# Editing a minibinder against an Intestinimonas RsiV family protein

The target is an RsiV family protein from Intestinimonas, possibly a single domain of it: MWKYICWKETLCREEEPVVELEFSVPLPVEQGRAEKRMGRYHARLAAVWYRRWTGDFYRAACGAWAWAREGGRPFWPWQARLSAELTYENDRICSLWMEGSERQGREEGRVVRTASTWTRRDGCPLTLGEICSGQRSWRRQALDQVEEGLRSMRREGVALWRDAERRAKAQFSPRRFYLTQDGLILYYPMGALGPVGSGILTFPLSTGMGHQNLDVYKIPEKV

The starting design is a 64-residue minibinder: MEETAFELFKAFLKKSAKAISAHNPFDPEDVFDSLQDRMRNNGFDDEEEEEEDKLLELLIKLLQ

The site centers on a target helix with hydrophobic residues (Y41, L45, V48, W49) among basic ones (R37, R40, R44, R51). Target strands flank it, bringing I5 and W7 on one side and T114 and W118 on the other, near loop residues P125 and R175. The binder meets this surface with three helices and their loops.

Every structure and binding effect here is computed, not measured. Each round edits the current lead, initially the starting design.

## Round 1: A17I/D37W/Q64D

A17I/D37W/Q64D is predicted to be harmful, and the starting design stays. Beforehand, binder A17 rests against target R51, binder D37 forms a salt bridge with target R175, and binder Q64 hydrogen-bonds to the target's V29 backbone. Tryptophan cannot replace that salt bridge, but the variant cannot be placed reliably, so the cause remains open.

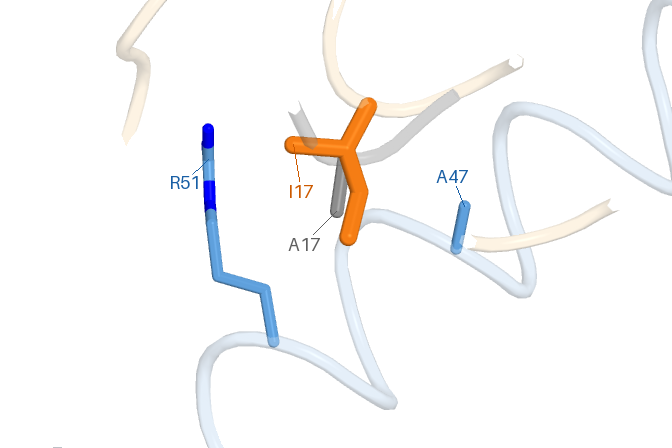
A17I beside target A47 and R51, with the old side chain gray, the new one orange and target residues blue. These views use one predicted model apiece and draw its polar contacts as dashes; the text follows the consensus of the predictions, so the two can differ.

## Round 2: F32A

With F32A alone, the modelled interface improves, giving a new lead. In the binder's second helix, phenylalanine contacts target Y41, L45, T114 and A115, and alanine keeps all but A115. Meanwhile, binder E29 settles against target V112 and T114, and binder I20 against target A47. The ring was probably too bulky to let the helix sit close.

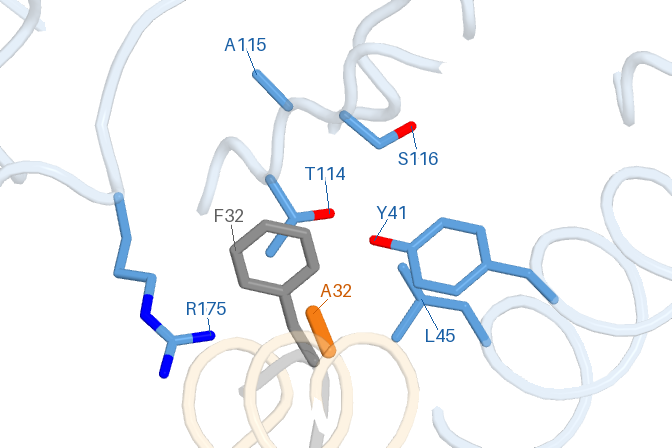
F32A with target Y41, L45, T114 and A115.

## Round 3: A17L/S21P/M39I

A17L/S21P/M39I is expected to be a stronger binder and becomes the current lead. Binder A17, in the first helix, has no lasting contact by now, whereas leucine reaches target A47, V48 and R51. In the following loop, serine only grazes target R51, while proline's backbone hydrogen-bonds to it.

At binder position 39, isoleucine gives up methionine's contacts with target R37, R40 and Y41 but keeps W118 and P125. Leucine's new hydrophobic coverage is a plausible benefit, though no edit is isolated.

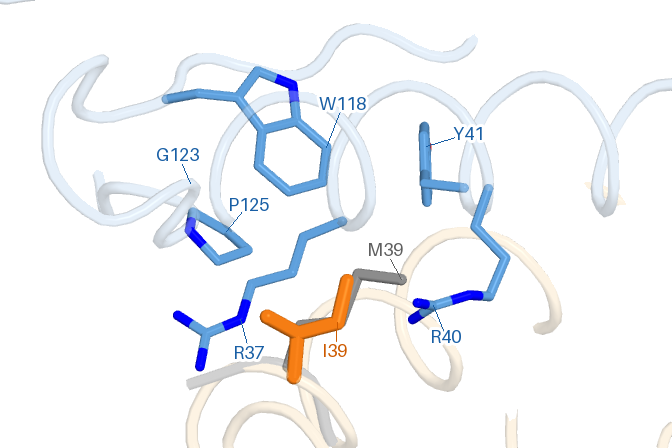
M39I among target R37, Y41, W118 and P125.

## Round 4: I20V/E29S/A32G

The modelled interface deteriorates with I20V/E29S/A32G, so the lead is unchanged. Binder V20 still touches target R44 and V48, but the backbone hydrogen bond to R51 disappears. Serine at binder position 29 loses glutamate's salt bridge to target R176 and its packing against V112 and T114.

Binder G32 hardly reaches target Y41, L45 and T114. Alanine may be the right size here, since glycine leaves a gap and tends to destabilize helices, but the other losses could also explain the result.

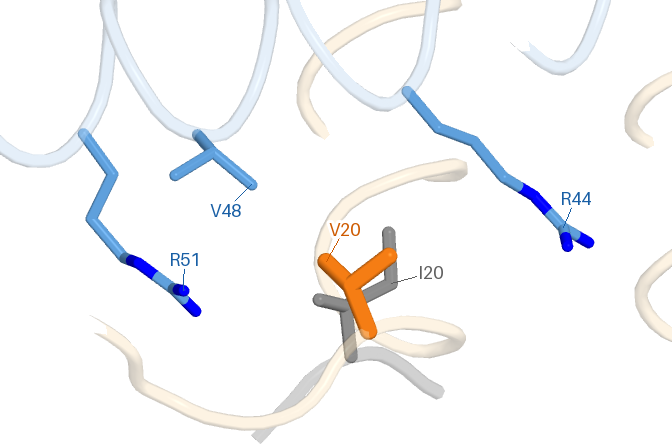
I20V near target R44, V48 and R51.

## Round 5: A5W/L35Y/E49W

A5W/L35Y/E49W is expected to be a weaker binder and is dropped. Binder W5 lies on target I5 and W7, where alanine only brushed I5. Binder Y35 keeps leucine's contacts with target Y41 and R44, adding hydrogen bonds to R40 and the R37 backbone. Binder W49 leans on target R40 and R44 without glutamate's salt bridges.

Elsewhere, binder I20 loses its hold on target R44, V48 and R51. The larger rings may gain local contacts by displacing that loop.

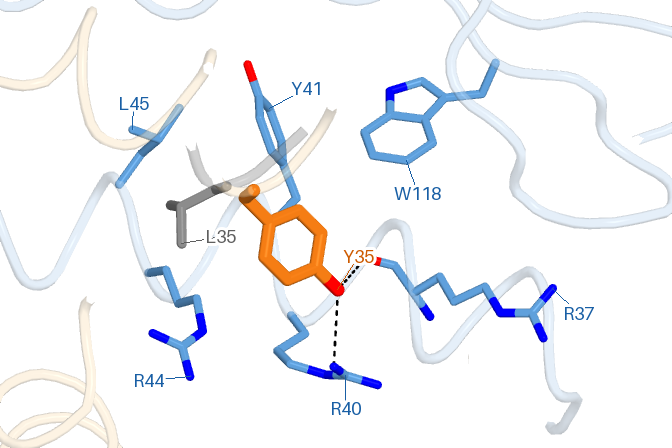
L35Y with target R37, R40, Y41 and R44.

## Round 6: L13M/Q36I/I60V

L13M/Q36I/I60V is predicted to be helpful and is carried forward. Binder M13 keeps leucine's partners, target A47 and Y50, and binder V60 stays on target V29.

The clearest change is at binder position 36. Glutamine hydrogen-bonds to target Y41 and the A115 backbone, while isoleucine trades those bonds for contact with W118, retaining Y41 and P125. A nonpolar side chain probably suits this cluster of rings, though the three edits share the credit.

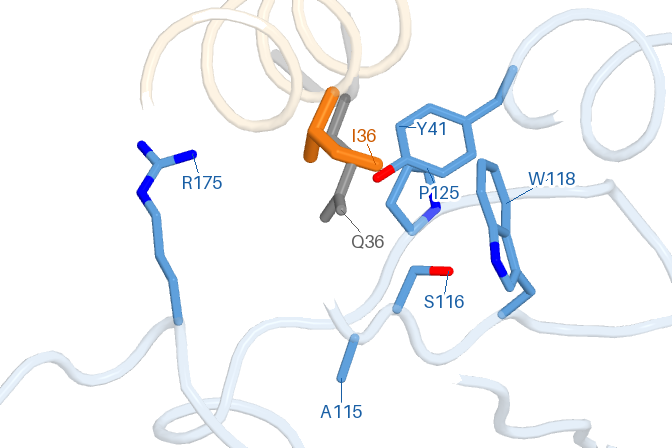
Q36I beside target Y41, A115, W118 and P125.

## Round 7: F44E/E49V/L59V

F44E/E49V/L59V improves the modelled interface and takes over as the current lead. Binder loop residue F44 had contacted target R33, R37 and D122; glutamate instead forms a salt bridge with target R44, a natural match for this basic patch.

In the binder's third helix, E49 had only skimmed target R44, while valine rests on target R40. Binder V59 loosens leucine's contact with target I5, yet binder F9 gains target I5 and V25, and binder M13 gains target W7. Both charge pairing and this repacking may contribute.

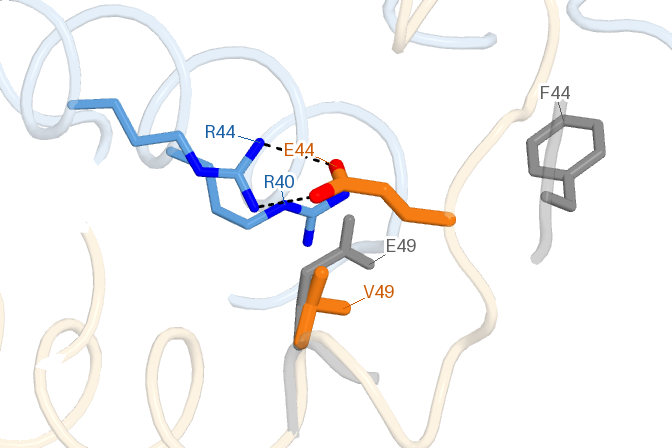
F44E and E49V near target R40 and R44, with the old binder laid onto the new pose.

## Round 8: F26L/D53Q/V59A

F26L/D53Q/V59A is predicted to be very harmful and is discarded. Binder loop residue F26 spans target V48, W49 and R52, but leucine retains only R52. At binder position 53, glutamine reduces aspartate's salt bridge with target R40 to a hydrogen bond. Binder A59 loses valine's faint contact with target I5 and L27. Losing aromatic coverage and a charge pair together may explain the large drop.

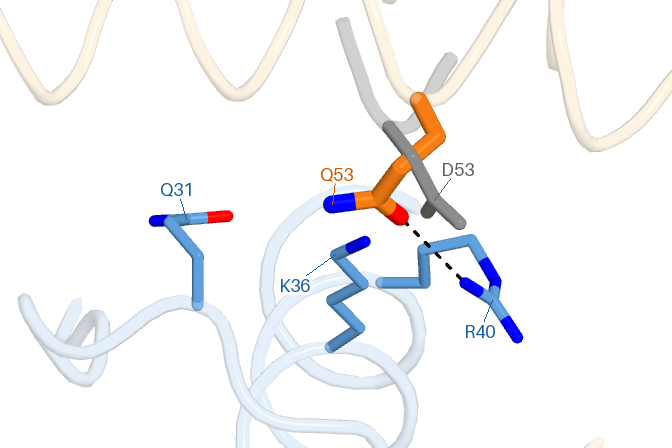
D53Q with target Q31, K36 and R40.

## Round 9: F6I/K15V/P28A

F6I/K15V/P28A is predicted to be harmless but no better, so the lead stands. Binder I6 keeps phenylalanine's contact with target W7 and adds I5. Binder position 15 has no stable partner before or after. Binder A28 holds target W49 but loses proline's contact with V112. These small changes may cancel or simply matter little.

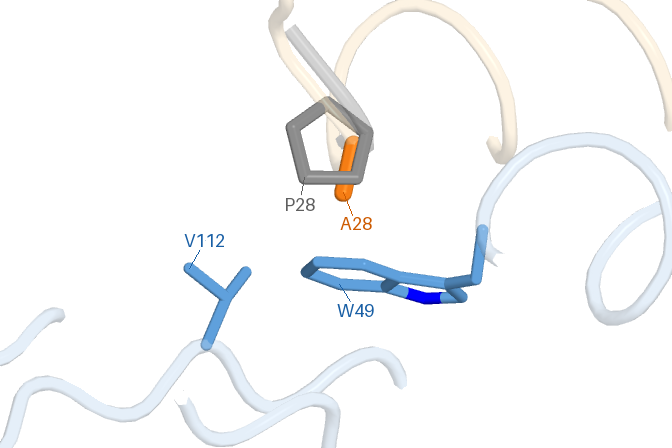
P28A next to target W49 and V112.

## Round 10: F6I/A22R/L35I

The modelled interface is about as good with F6I/A22R/L35I, which is not kept. Binder I6 again adds target I5. Binder R22 contacts target R51 more fully than alanine did, but brings positive charges together. Binder I35 retains target Y41 and R44 while losing leucine's contact with L45, apparently at little cost.

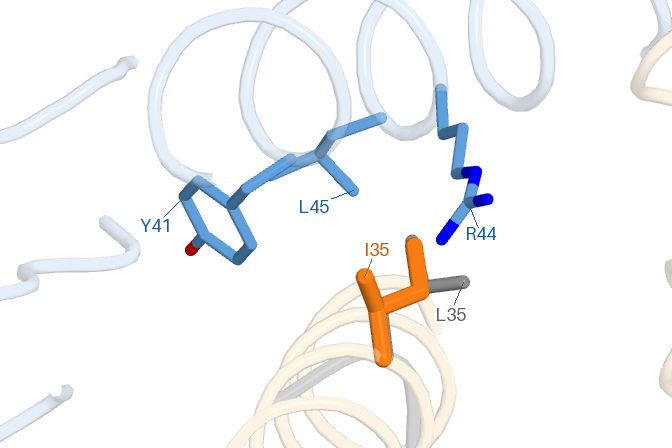
L35I against target Y41, R44 and L45.

## Round 11: A22R/N24D/L35I

A22R/N24D/L35I is expected to bind much like the current lead, which stays. Binder R22 rests on target R51, near the like charges of R51 and R59, so repulsion may offset the packing. Neither asparagine nor aspartate finds a regular partner at binder loop position 24, and binder I35 again misses target L45.

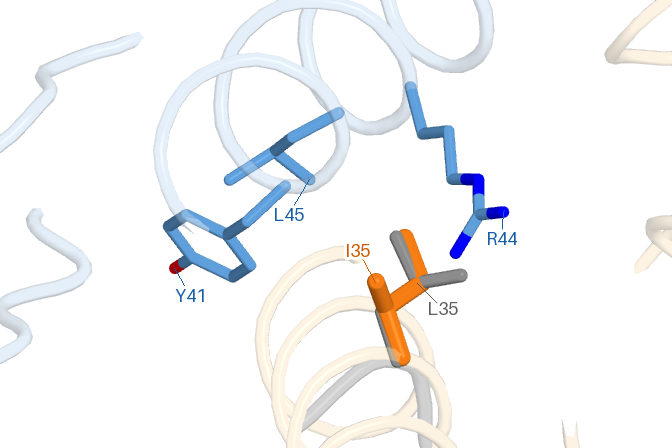
L35I with target Y41, R44 and L45.

## Round 12: F6I

On its own, F6I is predicted to be neutral and is not adopted. Binder I6 touches target I5 as well as phenylalanine's partner, W7. This strand surface seems to accept branched and aromatic side chains equally, and the extra contact brings no evident gain.

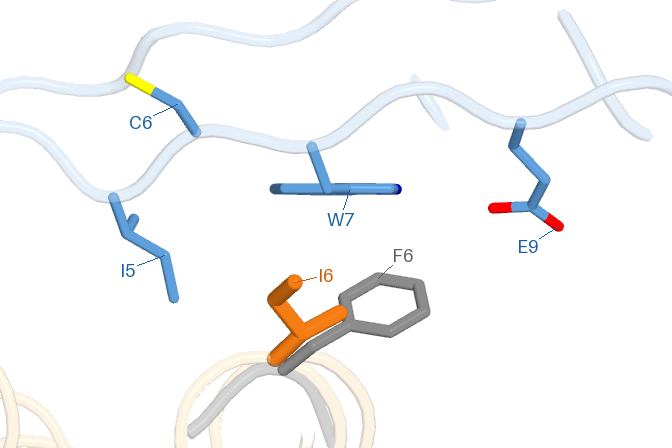
F6I beside target I5 and W7.

## Round 13: T4K

T4K leaves the modelled interface about as strong, and the lead holds. Neither side chain makes a persistent target contact from this spot in the binder's first helix. Distant binder N42 loses target I219 and P220, suggesting those contacts are dispensable.

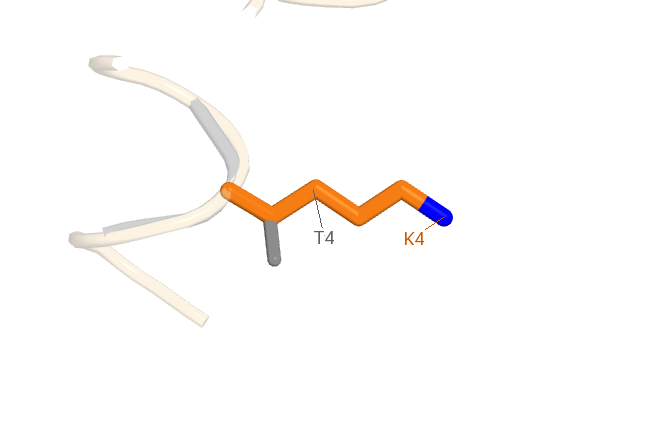
T4K, with no target residue close enough to be drawn.

## Round 14: M1S

M1S is predicted to be harmless, without displacing the current lead. The binder's first residue has no sustained target contact as methionine or serine, which probably explains the tolerance. Binder V59 picks up target I5 to no apparent benefit.

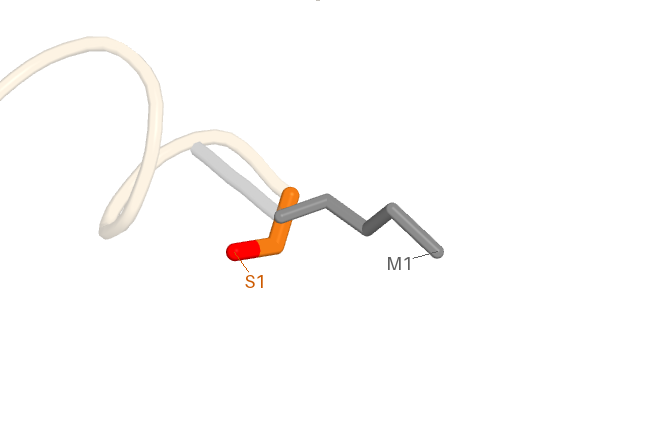
M1S, with no target residue near enough to show.

## Round 15: F6S/F9M/F26L

With F6S/F9M/F26L, the modelled interface deteriorates, and the edits are rejected. Binder S6 still touches target W7. Binder M9 keeps target I5, W7 and A43 but loses phenylalanine's reach to V25 and A46.

Binder L26 gives up target W49 and R52 and only grazes V48 and R51, while binder L17 and I20 also lose V48. F26L thus appears in both this setback and round 8, suggesting the ring supports the loop, although it is never tested alone.

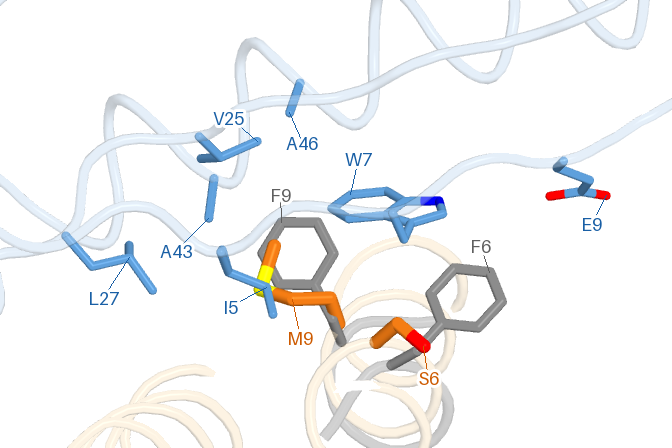
F9M and F6S near target I5, W7, V25, A43 and A46.

## What the predictions favor

The best design comes from round 7 and combines the edits of rounds 2, 3, 6 and 7. Its modelled interface is confident, and it is expected to be a far stronger binder than the start: MEETAFELFKAFMKKSLKAIPAHNPFDPEDVADSLIDRIRNNGEDDEEVEEEDKLLELVVKLLQ

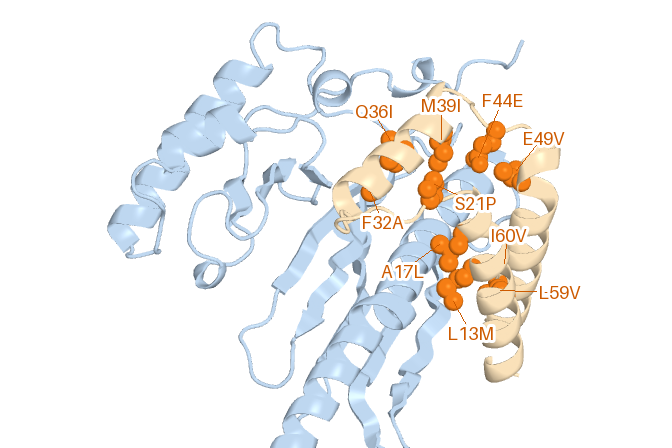
The final complex, with the target pale blue, the binder pale orange and side chains that differ from the start as orange spheres.

The predictions favor close hydrophobic coverage of the target's helix and neighboring strands. Aromatic binder F9 covers target I5, W7 and V25, and aromatic F26 covers V48 and W49. Between them, aliphatic binder M13, L17 and I20 cover target A47, V48 and Y50, while the backbone at binder positions 20 and 21 bonds to target R51.

Binder position 32 favors a small side chain against target Y41, L45 and T114; alanine there is the only isolated predicted gain. Nonpolar residues at binder positions 35, 36 and 39 suit target Y41, W118 and P125.

Around this core, the models favor acids: binder E29 for target R176, D33 and D37 for R175, E44 and E52 for R44, and D53 for R40. Binder positions 1, 4, 15 and 24 appear tolerant.

Avoid a bulky ring at binder position 32. With less certainty, since these edits came in groups, the predictions also discourage glycine there, shrinking binder F9, I20 or F26, removing the acids at 29, 37 or 53, and adding several large rings at once.